# Side-chain substitutions in a nanobody against a Nocardia PqqD family protein

A surface that mixes oily and charged groups poses a chemical problem: a binder must cover the nonpolar parts without leaving polar groups stripped of water and unpartnered. The site on this target, a PqqD family protein from Nocardia, was such a mixture, largely helical with adjoining strands and loops. All structures were computed, and every statement about binding was a prediction from a modeled interface, not a measurement.

Target sequence: MNTPSPTMPTAAAASVTRTGDMWTLVPSTADGEVLVVNHTGHQIFQHCDGRHSASDIAHELAEMTGVSADDVIEDVTRFVHRLAAAGLVAR

Starting nanobody (VHH): QVQLQESGGGLVQPGGSLRLSCAASGSFFRLNDMGWYRQAPGKQREPVAISYPNGSTEYAEPVKGRFTISRDNAQNKVYLQMNSLKPEDTAVYYCWLEDFFTNRESWGQGTQVTVSS

Folding the sequences together gives this model.
């Protein structure tokens, strides 16, 4: 499988711990990377359930932020790639 | 990881102008807040100018009307045009960015601006 980010991203097994307003995402793999994210980053991670495209996620975020959907789609796609590189999203 | 590199600092006479540049590289998000902070000797680091993704800007009161922040998202750069410089503007100026998804702040190494006769 050579695709770095799937069209319907799916979270890998991970430990999720909330501390205050931040969320620690710990991948299950030995070579993964721990990421600490805010509420928005956590919402995107939770939408990586195999049932939402990056476009679906981006439209929800654009409604919340008032920023162009085109700008949000690019940033969501980059963030999903970052999650995948950390071992938090299936590649 | 975002890396920030400032340039454009130096020594200038009162009333003079300088333009600071900051290049961002690495994993970069267009939704990030970007801007400039400064720290004068013996003082806390303070915000100078912030550029928000929606095009709005925010300036510290002492610099309003004299400094202008601008942003080039295509080149991942932010600029600070500093006009009518005063000795009290003397400080190390830091490029700053806040990650939209993680709140992680990234800082450049700083560039010295000295306004002196």
């Amino acid at each position: 499988m050579n695709t770095p980010s799937p069209t319907m991203p799916t979270a890998a097994a991970a430990s999720v711990t909330r501390t205050g307003d931040m969320w620690t995402l710990v991948p299950s793999t030995a070579d993964g990377e721990v990421l600490v994210v805010n509420h928005t980053g956590h919402q995107i991670f939770q939408h990586c359930d195999g049932r939402h495209s990056a476009s679906d996620i981006a439209h929800e975020l654009a409604e919340m932020t008032g920023v162009s959907a085109d700008d949000v789609i690019e940033d969501v796609t980059r963030f999903v790639h970052r999650l995948a590189a950390a071992g938090l999203v299936a590649r | 990881q975002v890396q920030l590199q400032e340039s454009g600092g130096g020594l200038v006479q009162p009333g003079g102008s300088l333009r600071l540049s900051c290049a961002a590289s690495g994993s970069f998000f267009r939704l990030n807040d970007m801007g400039w902070y400064r720290q004068a000797p013996g003082k806390q680091r303070e915000p100078v100018a912030i550029s928000y993704p929606n095009g709005s800007t925010e300036y510290a009161e002492p610099v309003k009307g004299r400094f202008t922040i601008s942003r080039d998202n295509a080149q991942n750069k932010v600029y600070l045009q500093m006009n009518s410089l005063k000795p009290e503007d003397t400080a190390v100026y830091y490029c700053w960015l806040e990650d939209f998804f993680t709140n992680r702040e990234s800082w450049g190494q700083g560039t010295q601006v000295t306004v002196s006769s």

Numbering ran sequentially along each chain, without an antibody numbering scheme. The binder met the target through CDR1 (Phe28 to Leu31) and CDR3 (Phe100 to Asn103). Each mutant was made from and compared with the reference, the best design up to that point, which was initially the starting nanobody.

Mutant 1. F29L with F101S sent predicted affinity sharply down. Phe29 had rested against target Asp75, Arg78 and Phe79. Phe101 had lain among target Thr40, Gly41, Ile44, Asp75 and Phe79, its backbone hydrogen-bonded to that of Asn38. The mutant could not be placed reliably, and losing either ring might have been responsible.

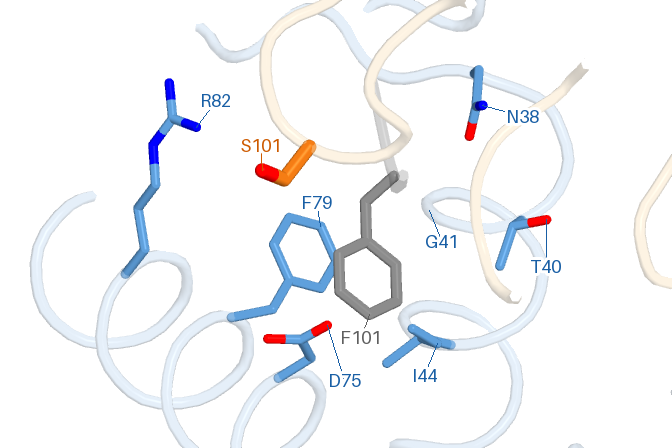
F101S near target Ile44 and Phe79, with the old side chain gray, the new one orange and target residues blue. These views use one predicted model apiece and draw its polar contacts as dashes; a bond that most other predictions lack is treated as absent in the text.

Mutant 2. Judged against the reference, F28W with F100L diminished predicted binding. Phe28 had made a backbone hydrogen bond to target Arg78, which Trp28 only grazed. Leu100 kept the backbone bond to target Asn38 but lost the ring's contact with Leu61. The two effects could not be separated.

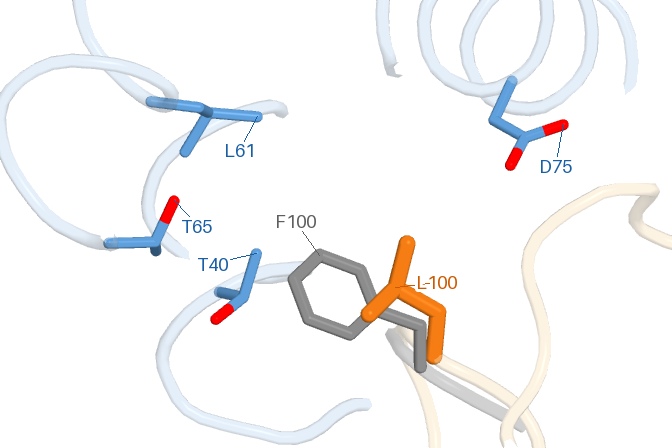
F100L near target Thr40, Leu61 and Thr65.

Mutant 3. Per the model, R30K with D99Q probably left recognition intact. Lys30 preserved arginine's salt bridge to target Glu74 and backbone bond to Asp75, although its positive charge sat near Arg78. Gln99 brushed target Asn38, where Asp99 had made no lasting contact. The reference was retained.

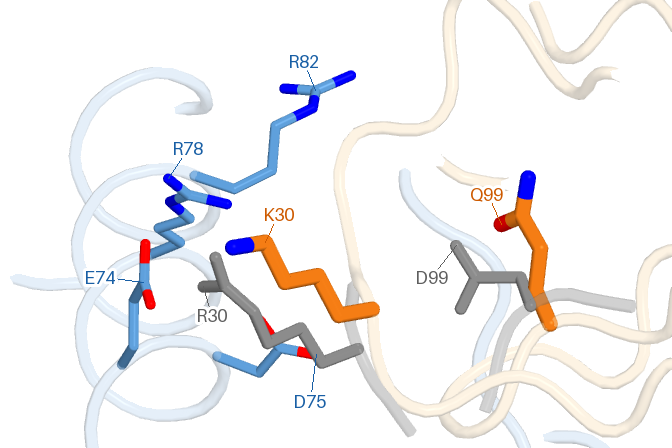
R30K and D99Q with target Glu74, Asp75, Arg78 and Arg82.

Mutant 4. F101N with N103T lowered predicted affinity steeply. Asn103 had touched target Met22 and Asn38 and hydrogen-bonded to the latter. With both it and the Phe101 ring replaced, no dependable complex emerged.

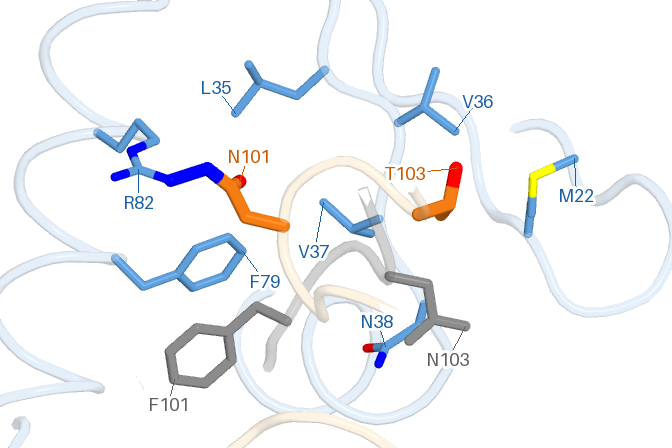
F101N and N103T near target Met22, Asn38 and Phe79.

Mutant 5. Relative to the reference, F101N alone greatly weakened predicted binding. The pose was again uncertain, so this substitution sufficed for a large loss. A small polar amide was presumably a poor replacement for a ring lying against target Ile44 and Phe79.

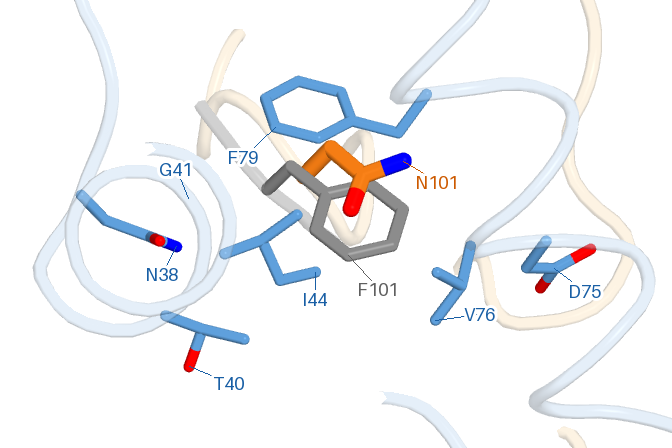
F101N laid onto the reference pose, near target Gly41, Ile44 and Phe79.

Mutant 6. In the model, F101V probably impaired recognition severely, leaving no trustworthy pose. Valine is nonpolar, so hydrophobicity alone was not enough. Its short, branched side chain likely could not span the target surface from Thr40 to Phe79.

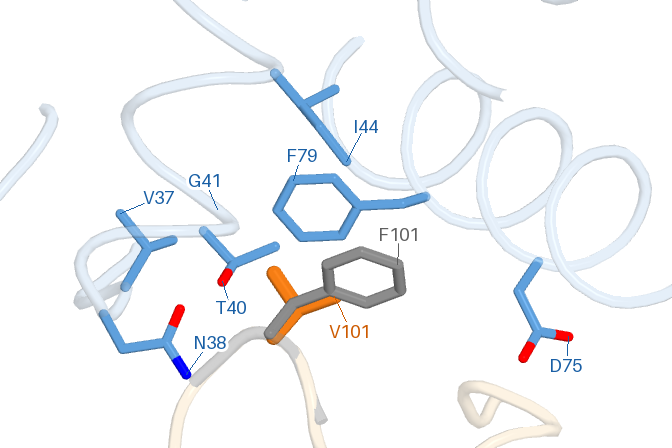
F101V laid onto the reference pose, near target Thr40, Ile44 and Phe79.

Mutant 7. F101I with T102R drove predicted affinity far down, and the binding geometry was unresolved. Isoleucine lacked the flat face of Phe101, while arginine put a long, charged chain where Thr102 had met target Val37. Either could have contributed.

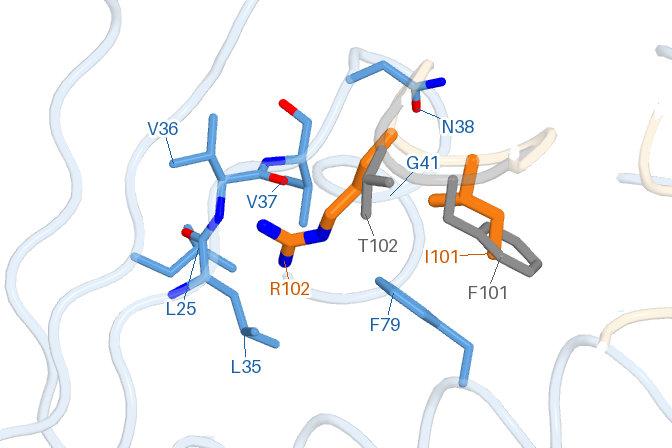
F101I and T102R laid onto the reference pose, near target Val37 and Phe79.

Mutant 8. Compared with the reference, F29N with F101M reduced predicted binding. Both rings that had touched target Asp75 and Phe79 were gone, and no reliable pose formed. Flexible methionine might have mimicked phenylalanine in part, but its effect was not isolated.

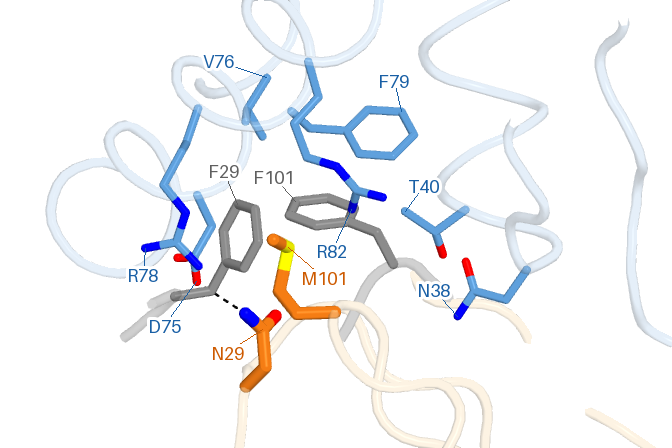
F101M and F29N near target Asp75, Arg78 and Phe79.

Mutant 9. By the model's estimate, F101Y probably impaired recognition. Tyrosine kept the ring and added only a hydroxyl, yet the complex became uncertain. The target surface around Ile44 and Phe79 seemed to suit phenylalanine's size and nonpolar character closely.

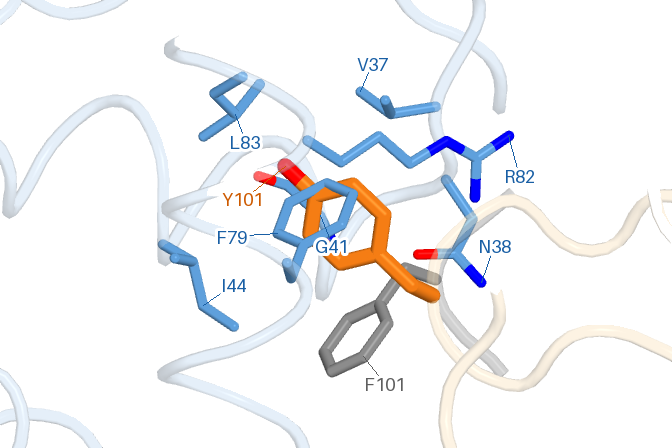
F101Y laid onto the reference pose, near target Ile44, Phe79 and Leu83.

Mutant 10. F100Y with N103S sent predicted affinity sharply up, and this mutant became the reference. Tyr100 kept the backbone bond to target Asn38 and the contact with Leu61, and also reached Thr40. The smaller Ser103 gave up packing against target Met22 and Asn38 but still hydrogen-bonded to Asn38. Neither substitution could be credited alone.

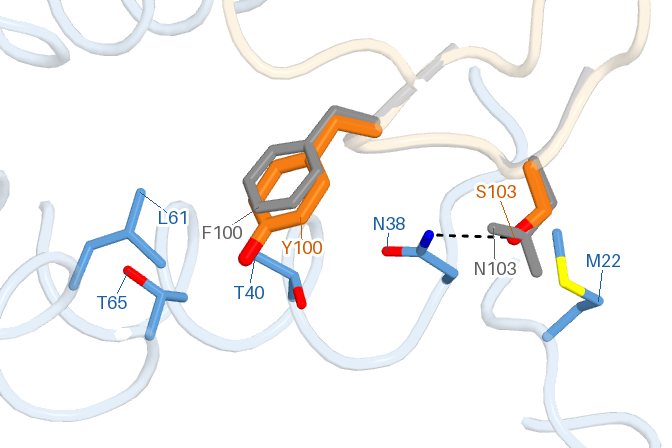
F100Y and N103S near target Met22, Asn38, Thr40 and Leu61.

Mutant 11. Judged against the new reference, Y100K, F101V and T102S together greatly diminished predicted binding. Consecutive side chains that had met target Leu61, Ile44 and Val37 were replaced, and no credible pose remained. F101V had already been damaging alone, so little could be inferred about the others.

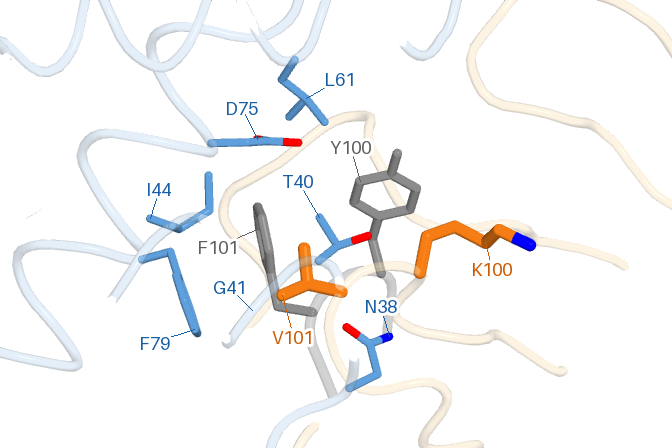
F101V and Y100K laid onto the reference pose, near target Ile44, Leu61 and Phe79.

Mutant 12. Per the model, F29Y, R30I and E98K together probably enhanced recognition, and all were carried into the next reference. Tyr29 retained phenylalanine's contacts with target Asp75, Arg78 and Phe79. Ile30 traded the Glu74 salt bridge for packing against target Asp71 and kept the backbone bond to Asp75. Position 98 made no lasting contact before or after, though its charge reversal might have acted at a distance. The source of the gain stayed open, but the salt bridge appeared dispensable.

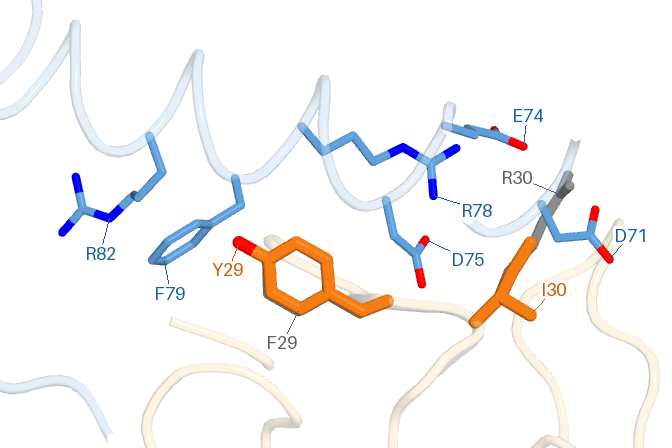
F29Y and R30I near target Asp71, Glu74, Asp75 and Phe79.

Mutant 13. I30W moved predicted affinity down. Like isoleucine, Trp30 lay against target Asp71 and bonded through its backbone to Asp75. The bulky indole gained no new partner, and the contacts did not explain the decline.

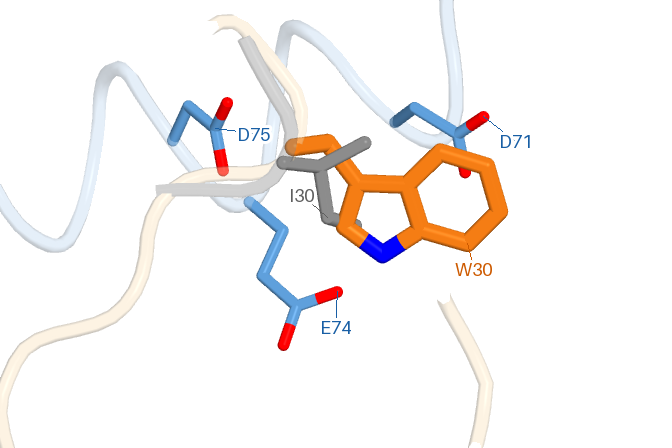
I30W near target Asp71, Glu74 and Asp75.

Mutant 14. Measured against the reference in the model, Y100G improved predicted binding and was carried forward. Gly100 lost tyrosine's contact with target Thr40 but kept the backbone bond to Asn38. Elsewhere, Phe28 settled against target Arg78 and Ser103 against Met22, while Leu31 lost its packing with Asp75 and Thr102 with Val37. Glycine's flexibility may have let the loops seat better, suggesting that the backbone mattered more here than the ring.

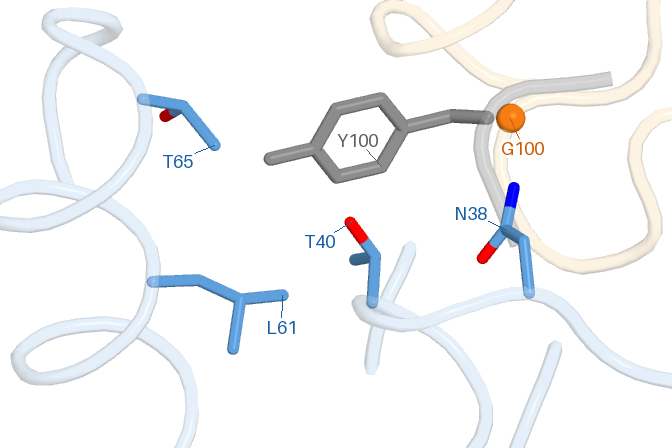
Y100G near target Asn38, Thr40, Leu61 and Thr65.

Mutant 15. According to the model, D99E probably impaired recognition severely. Glutamate kept the charge and added one methylene, and both residues merely skimmed target Asn38. Binder Phe28 lost its contact with target Arg78, hinting at an indirect effect, but the contacts did not account for so large a drop.

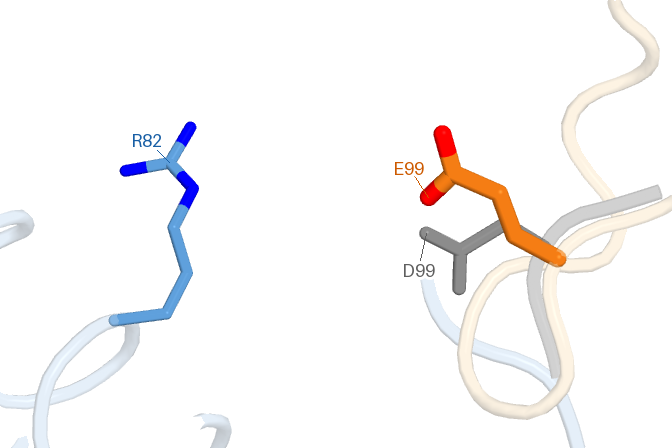
D99E with target Arg82.

Mutant 16. G100V with T102V pushed predicted affinity far down. The pose shifted, and Val100 met target Phe79 instead of bonding to Asn38, while Val102, like threonine, hardly engaged the target. Binder Asp99 gained a backbone bond to Asn38 and Leu31 regained packing with Asp75, but the Ser103 bond to Asn38 and the Phe28 contact with Arg78 disappeared. A branched residue in place of glycine may have distorted the loop, although it was not tested alone.

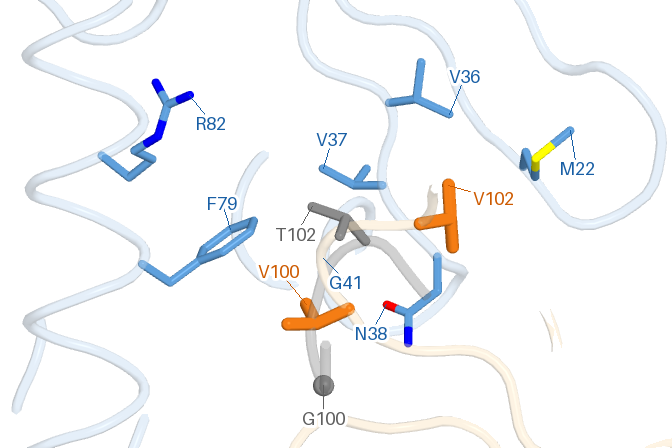
T102V and G100V near target Val37, Asn38 and Phe79.

Mutant 17. Set against the reference, T102Y greatly diminished predicted binding. Where threonine had only brushed the target, Tyr102 pressed against Val37 and Phe79 and made a backbone bond to Asn38. Binder Asp99 and Ser103 gained backbone bonds to target Asn38 and Val36, respectively. However, Ser103 lost its Asn38 bond and Phe28 left Arg78. The ring apparently rearranged the loop, and the added contacts did not compensate.

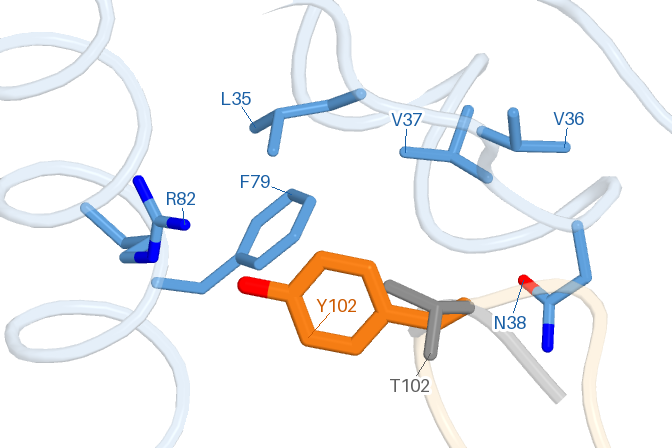
T102Y near target Val36, Val37, Asn38 and Phe79.

The best design was mutant 14, which differed from the start by F29Y, R30I, E98K, F100G and N103S. It had a confidently modeled interface and was predicted to bind far better than the starting nanobody.

Final sequence: QVQLQESGGGLVQPGGSLRLSCAASGSFYILNDMGWYRQAPGKQREPVAISYPNGSTEYAEPVKGRFTISRDNAQNKVYLQMNSLKPEDTAVYYCWLKDGFTSRESWGQGTQVTVSS

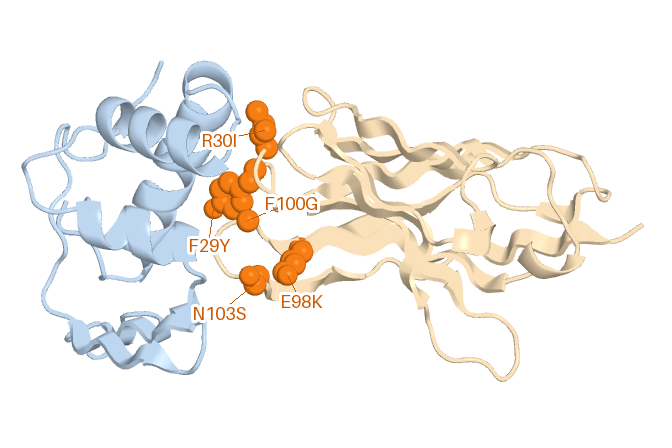
The final complex, with the target pale blue, the binder pale orange and side chains that differ from the start as orange spheres.

Above all, the predictions favored phenylalanine at binder position 101, against target Thr40, Gly41, Ile44, Asp75 and Phe79. Every mutant that replaced it fared worse, even with tyrosine. Around it, they favored hydrogen bonds to target Asn38 from the backbones of Gly100 and Phe101 and from a small polar Ser103.

In CDR1, the favored design placed Phe28 against target Arg78, an aromatic residue at 29 against Asp75 and Phe79, Ile30 against Asp71, and nonpolar Leu31 against Thr65, Val67 and Val72. The backbones of Ile30 and Leu31 both bonded to target Asp75.

The predictions disfavored extra bulk in the forms of Trp30, Glu99 and Tyr102, and the paired valines at 100 and 102. Overall, they favored preserving the fit of Phe101 and the surrounding hydrogen bonds over simply adding contacts.